The binder, a nanobody, covered a patch of the bacterial protein HicA formed mainly by β-strands and their adjoining loops. This surface presented exposed backbone, several valines, a number of acidic side chains and a pair of arginines. All structures and binding effects described here were computed by a predictive model, and none was measured.

HicA sequence: MNNKHRKALATVFTDPVSGTVEWTAIEKLLIAADAEVVEGNGSRVRFVKDDEVETFHRPHPAKEAKRYQVRAARAFLERIGVRP

Starting nanobody sequence: EVQLVESGGGLVQPGGSLTLSCAASGFTISDRAMAWYRQAPGKKRELVAGIAYDGGTRYMDSVKGRFTISRDNAKNSVYLQMNSLRAEDTAVYYCATLNERLISNRFSAAAFDLWGQGTLVTVSS

Residues are numbered sequentially along each chain, without an antibody numbering scheme. The starting design met HicA through its CDR3 loop. Binder R101 and I103 paired their backbones with target E39 and V37, while the backbone of binder residues 105 to 108 hydrogen-bonded to target E36. Salt bridges joined binder E100 to target R44 and R46, and binder R106 to target D34.

## Step 1: L98Y

L98Y was computed to be strongly unfavorable and was dropped. Binder L98 had rested against target V38, whereas the variant could not be placed reliably on HicA. The larger tyrosine may not have fitted there.

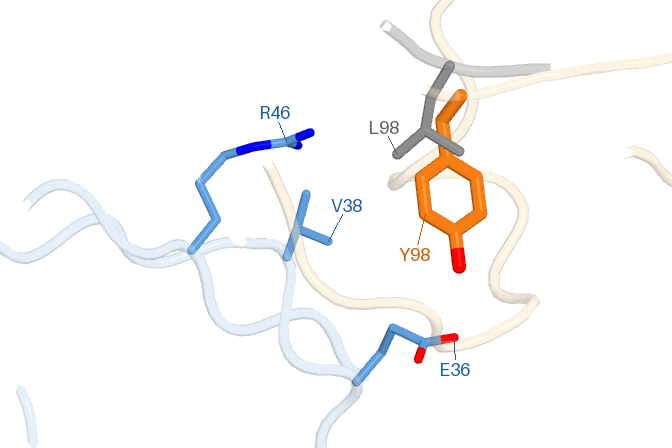
L98Y overlaid on the earlier pose near target E36, V38 and R46, with the old side chain gray, the new one orange and target residues blue. These views use one predicted model apiece and draw its polar contacts as dashes; the text counts only contacts that most of the models share.

## Step 2: S104T

Predicted binding was stronger with S104T, which became the best design so far. Threonine kept the serine's hydrogen bonds to target E36 and the V37 backbone, and also packed against V37. Its extra methyl group probably supplied the gain, although binder L98 and S108 lost their packing on target V38 and V48.

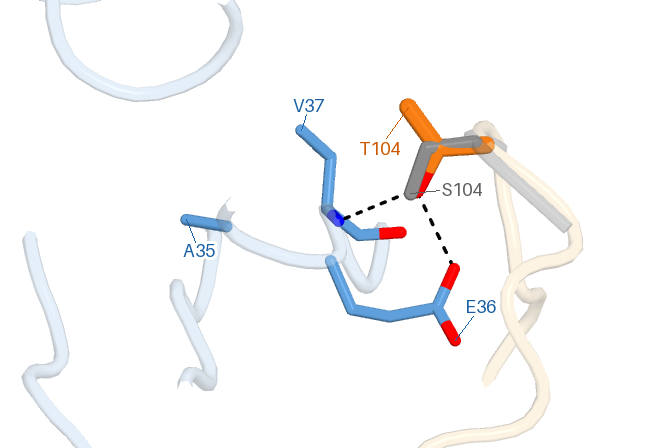
S104T beside target A35, E36 and V37.

## Step 3: I103V

I103V left predicted binding about the same, so isoleucine stayed. Valine preserved the backbone pairing with target V37 and the packing against V37 and E39, suggesting that either β-branched hydrophobic residue suited this strand-like position.

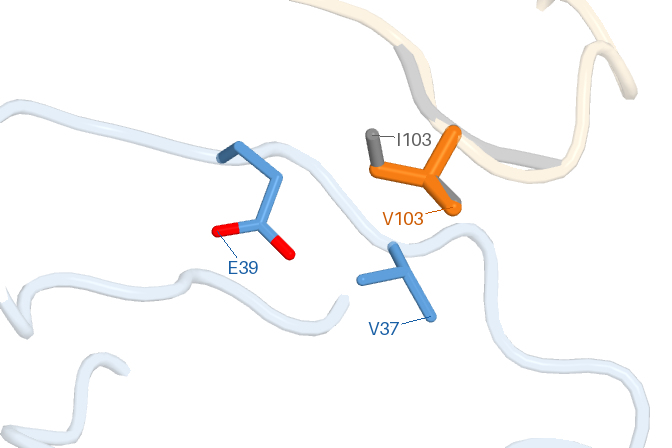
I103V with target V37 and E39.

## Step 4: L102E

L102E was expected to hurt binding and was not kept. Leucine had lain against target E36, while glutamate touched V38 and formed a salt bridge with R46. Despite new contacts elsewhere, binder E100 lost its hold on target V38, G40 and R44. The added carboxylate may have competed with E100 for the basic patch.

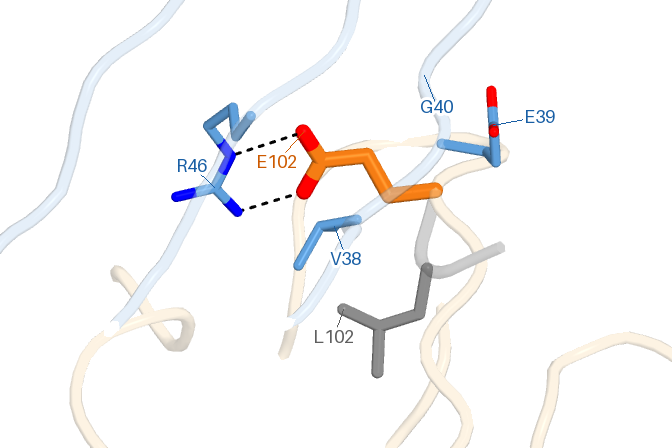
L102E near target V38 and R46, with the old binder overlaid on the new pose.

## Step 5: N105T + S108N

Together, N105T + S108N were predicted to stabilize the complex, and both were carried forward with S104T. Binder N108 kept the backbone bond to target E36, exchanged packing on E36 for V48, and added a hydrogen bond to the D50 backbone. Binder T105 only grazed E36, where N105 had made a backbone bond, and binder L98 regained target V38. The longer reach of N108 was a plausible benefit, but this step did not separate the swaps.

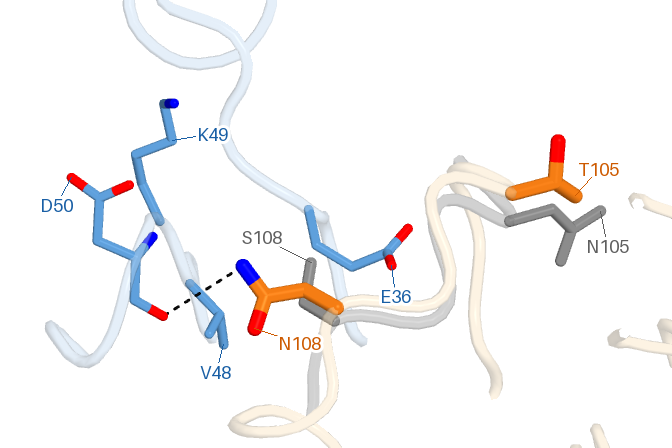
N105T + S108N with target E36, V48 and D50.

## Step 6: E100K

The E100K variant was expected to be a weaker binder and was set aside. Lysine still touched target V38 and found a hydrogen bond to N41, but the G40 contact and the salt bridges to R44 and R46 disappeared. A positive charge was probably a poor match for those arginines.

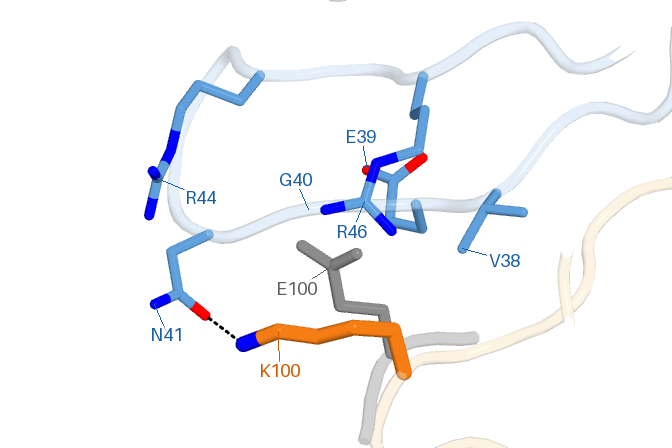
E100K near target N41, R44 and R46.

## Step 7: E100R

E100R was also computed to be unfavorable, leaving glutamate in place. Like lysine, arginine contacted target V38 and N41 and gave up the salt bridges. The agreement between these swaps pointed to charge reversal as the likely cost.

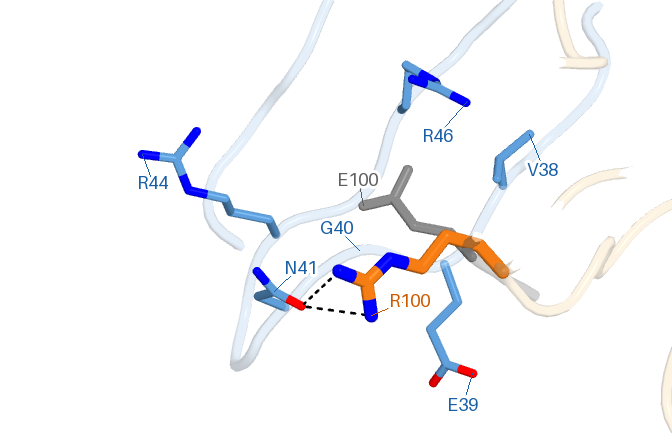
E100R near target N41, R44 and R46.

## Step 8: L102K + A110I

With L102K + A110I, predicted binding was much weaker, and neither swap was kept. Binder L102 had packed against target E36, and A110 had sat at the fringe of target V48, D50 and D51. The variant had no dependable binding arrangement, so crowding by isoleucine could not be distinguished from an effect of the new charge.

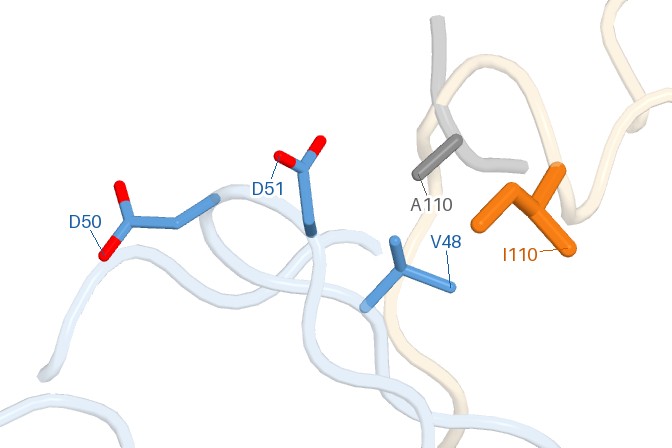
A110I overlaid on the earlier pose near target V48, D50 and D51.

## Step 9: A111M

A111M was predicted to destabilize the complex greatly and was discarded. Alanine had nestled against target V48 while its backbone hydrogen-bonded to R46. The variant's position on HicA was uncertain, possibly because methionine needed more room than this close approach allowed.

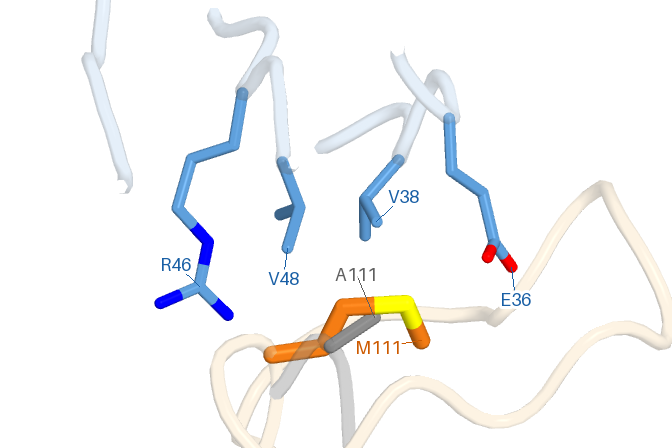
A111M with target V38, R46 and V48.

## Step 10: E100Q + R101L

E100Q + R101L was expected to hurt substantially and was rejected. No reliable complex emerged. Glutamine removed the charge that had paired with target R44 and R46, a likely cost. Binder R101 had bonded to target E39 through its backbone, but an effect of replacing its side chain could not be excluded.

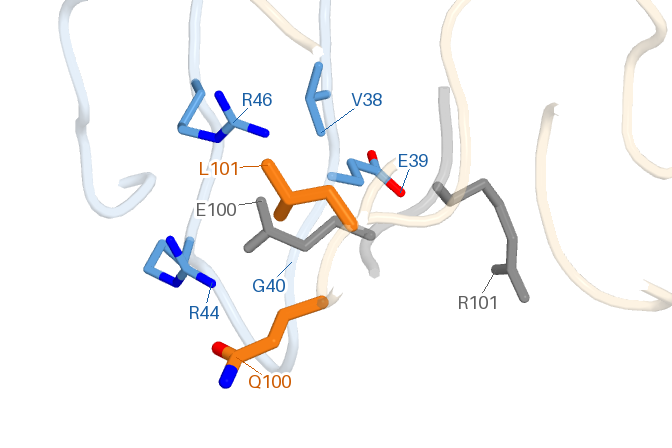
E100Q + R101L overlaid on the earlier pose near target E39, R44 and R46.

## Step 11: I103E

Predicted binding was far weaker after I103E, so isoleucine was retained. It had packed against target V37 and E39, and the variant could not be positioned with confidence. Glutamate probably sacrificed hydrophobic contact while bringing a like charge close to E39.

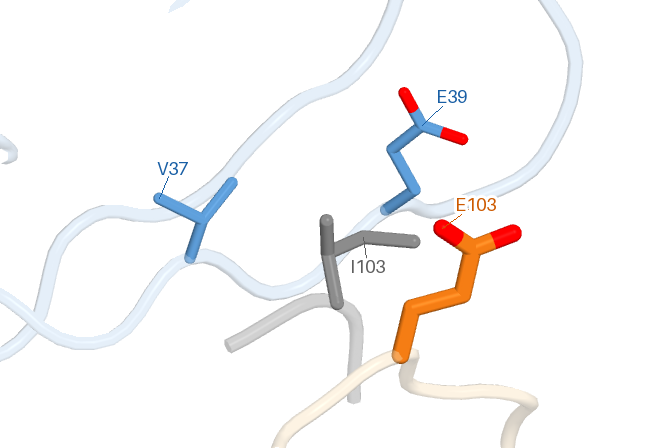
I103E overlaid on the earlier pose beside target V37 and E39.

## Step 12: R106Y + N108D

The pair R106Y + N108D was computed to be highly unfavorable and was dropped. Tyrosine hydrogen-bonded to target D34 but lacked the arginine's bonds to the I31 and A35 backbone. Binder D108 kept the asparagine's contacts, while A111 lost target R46 and V48. Both swaps made the loop more negative against an acidic surface, so either could have contributed.

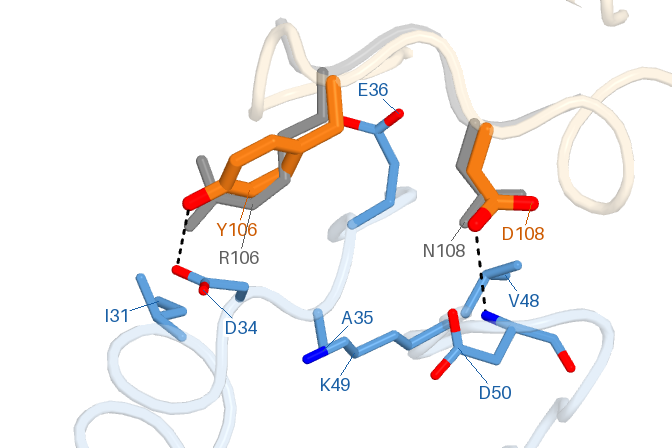
R106Y + N108D with target I31, D34, E36 and D50.

## Step 13: T104S + N108S

Restoring the starting serines with T104S + N108S gave what was expected to be a much weaker binder, which was not kept. Both serines hydrogen-bonded to target E36, but position 108 no longer reached the target D50 backbone. Binder R106 also lost its bonds to target I31 and A35, and A111 left target V48, suggesting a wider loosening of the loop.

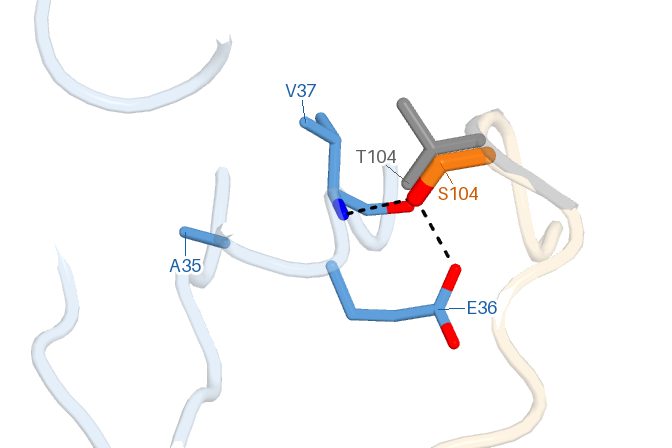
T104S beside target A35, E36 and V37.

## Step 14: L102Y

L102Y was predicted to destabilize the complex severely, and leucine stayed. Tyrosine left target E36 and spread across V38, E39, G40, R44 and R46. Other contacts appeared too, but binder L98 lost target V38, and E100 lost V38 and G40. As with L102E, the new side chain seemed to gain its contacts at the expense of E100.

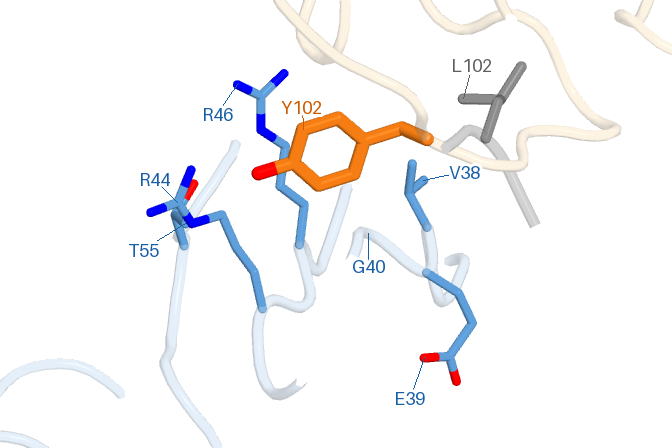
L102Y near target V38, G40, R44 and R46, with the old binder overlaid on the new pose.

## Step 15: E100D

E100D was computed to be roughly neutral and was not adopted. Aspartate lay against target V38, E39 and G40 and kept the salt bridge to R46, though not to R44. Binder A111 lost target R46 and V48 without evident net cost. Compared with the basic replacements, this suggested that an acid paired with R46 mattered more than side-chain length.

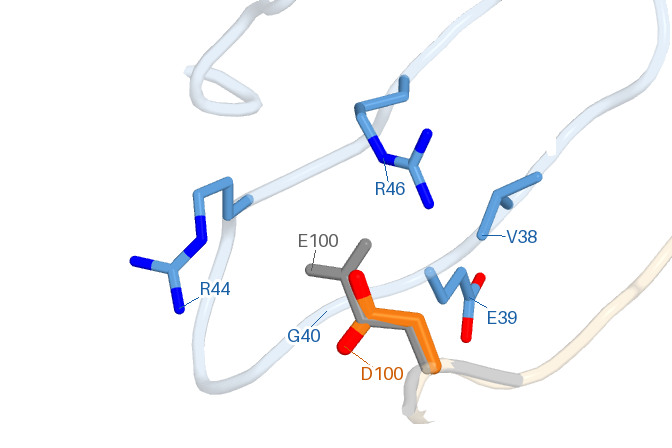
E100D with target V38, G40, R44 and R46.

## Step 16: T104S

On its own, T104S weakened predicted binding, so threonine remained. Serine kept the local contacts with target E36 and V37, but binder R106 again lost its bonds to the target I31 and A35 backbone. Threonine may therefore have helped shape the loop. The penalty was smaller than in step 13, implying a separate contribution from N108.

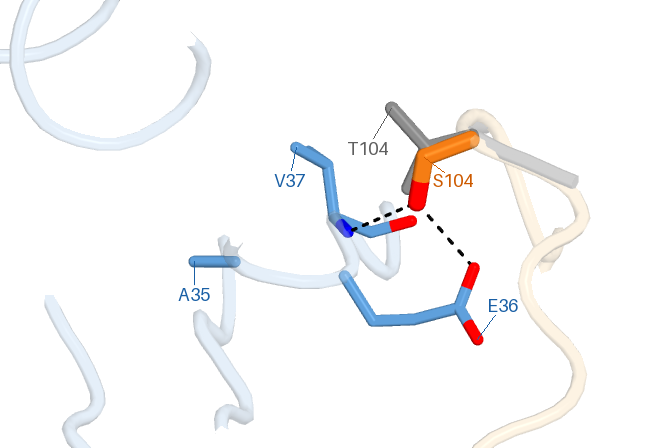
T104S with target A35, E36 and V37.

## Step 17: F107L + N108D

F107L + N108D was expected to hurt greatly and was discarded. Both original residues had bonded to target E36 through their backbones, but the variant gave no trustworthy pose for comparison. Aspartate near target D50 had now appeared in two unfavorable pairs, consistent with charge repulsion, although N108D was never tested alone.

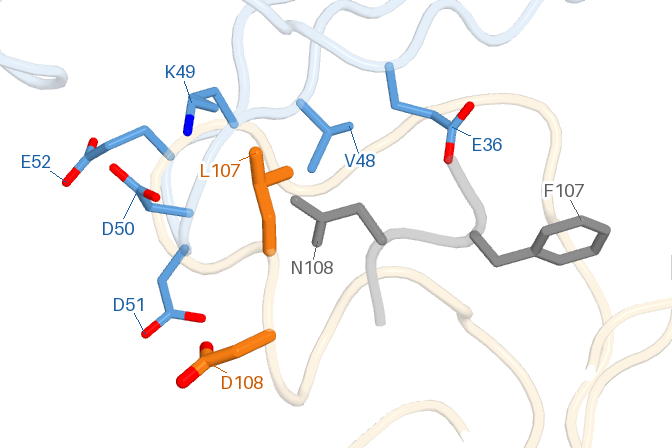
F107L + N108D overlaid on the earlier pose near target E36, V48 and D50.

## Step 18: L102Q + A110V

For L102Q + A110V, predicted binding was far weaker, and the best design so far was unchanged. The variant could not be seated reliably on HicA. As in step 8, the leucine against target E36 was replaced while the alanine near V48 and D50 was enlarged, leaving the cause unresolved.

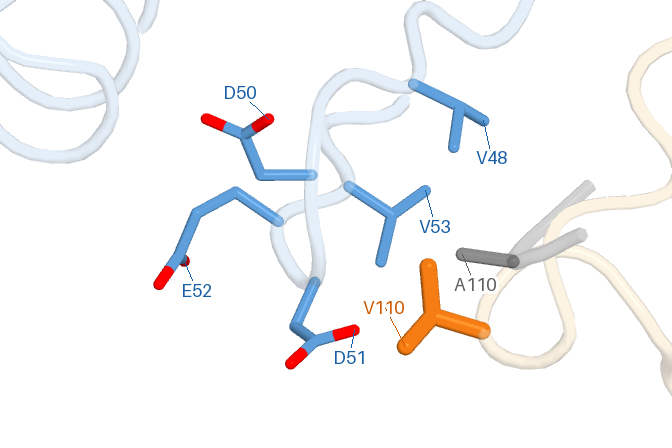
A110V with target V48, D50, D51 and V53.

## Step 19: N99F

N99F was computed to be favorable and was kept. Neither residue at binder position 99 made a lasting contact with HicA, but binder D113 gained a salt bridge to target R46. Phenylalanine may have acted indirectly by settling the loop, though the contacts did not show how.

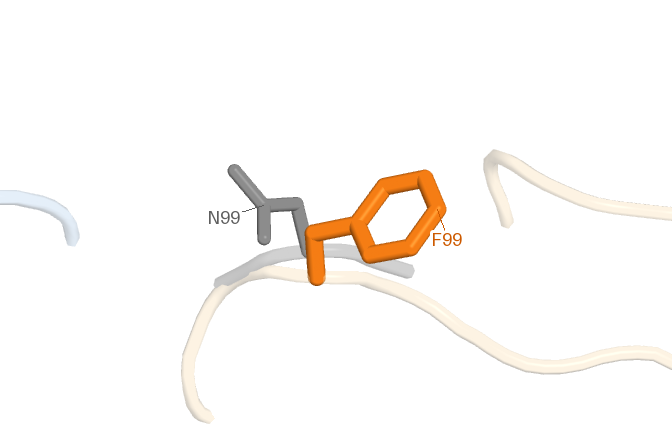
N99F, with no target residue close enough to be drawn.

## The final design

The best design overall carried N99F + S104T + N105T + S108N. It was expected to be a much stronger binder than the starting nanobody, and its interface was modelled with confidence.

Final nanobody sequence: EVQLVESGGGLVQPGGSLTLSCAASGFTISDRAMAWYRQAPGKKRELVAGIAYDGGTRYMDSVKGRFTISRDNAKNSVYLQMNSLRAEDTAVYYCATLFERLITTRFNAAAFDLWGQGTLVTVSS

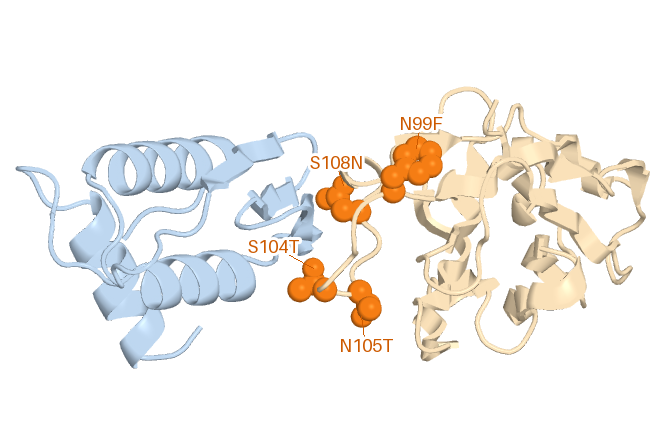
The final complex, with HicA pale blue, the binder pale orange and side chains that differ from the start as orange spheres.

## What HicA wanted from a binder

The predictions favored a CDR3 loop that paired its backbone with target V37 and E39 and cupped target E36 with binder residues 104 to 108. Within that loop, they favored an acid at 100 facing target R46, leucine at 102, isoleucine or valine at 103, and threonine over serine at 104. Asparagine at 108 reached the target D50 backbone, and the retained arginine at 106 complemented target D34 and the nearby backbone. Phenylalanine at 99 was expected to help without a steady contact of its own, perhaps through the salt bridge from binder D113 to target R46.

The predictions disfavored positive charge at binder position 100, glutamate at 103, bulky replacements at 98 and 111, and swaps at 102 that disturbed E100. Larger residues at 110, aspartate at 108 and loss of R106 also appeared worth avoiding, with less certainty because each was tested only alongside another swap.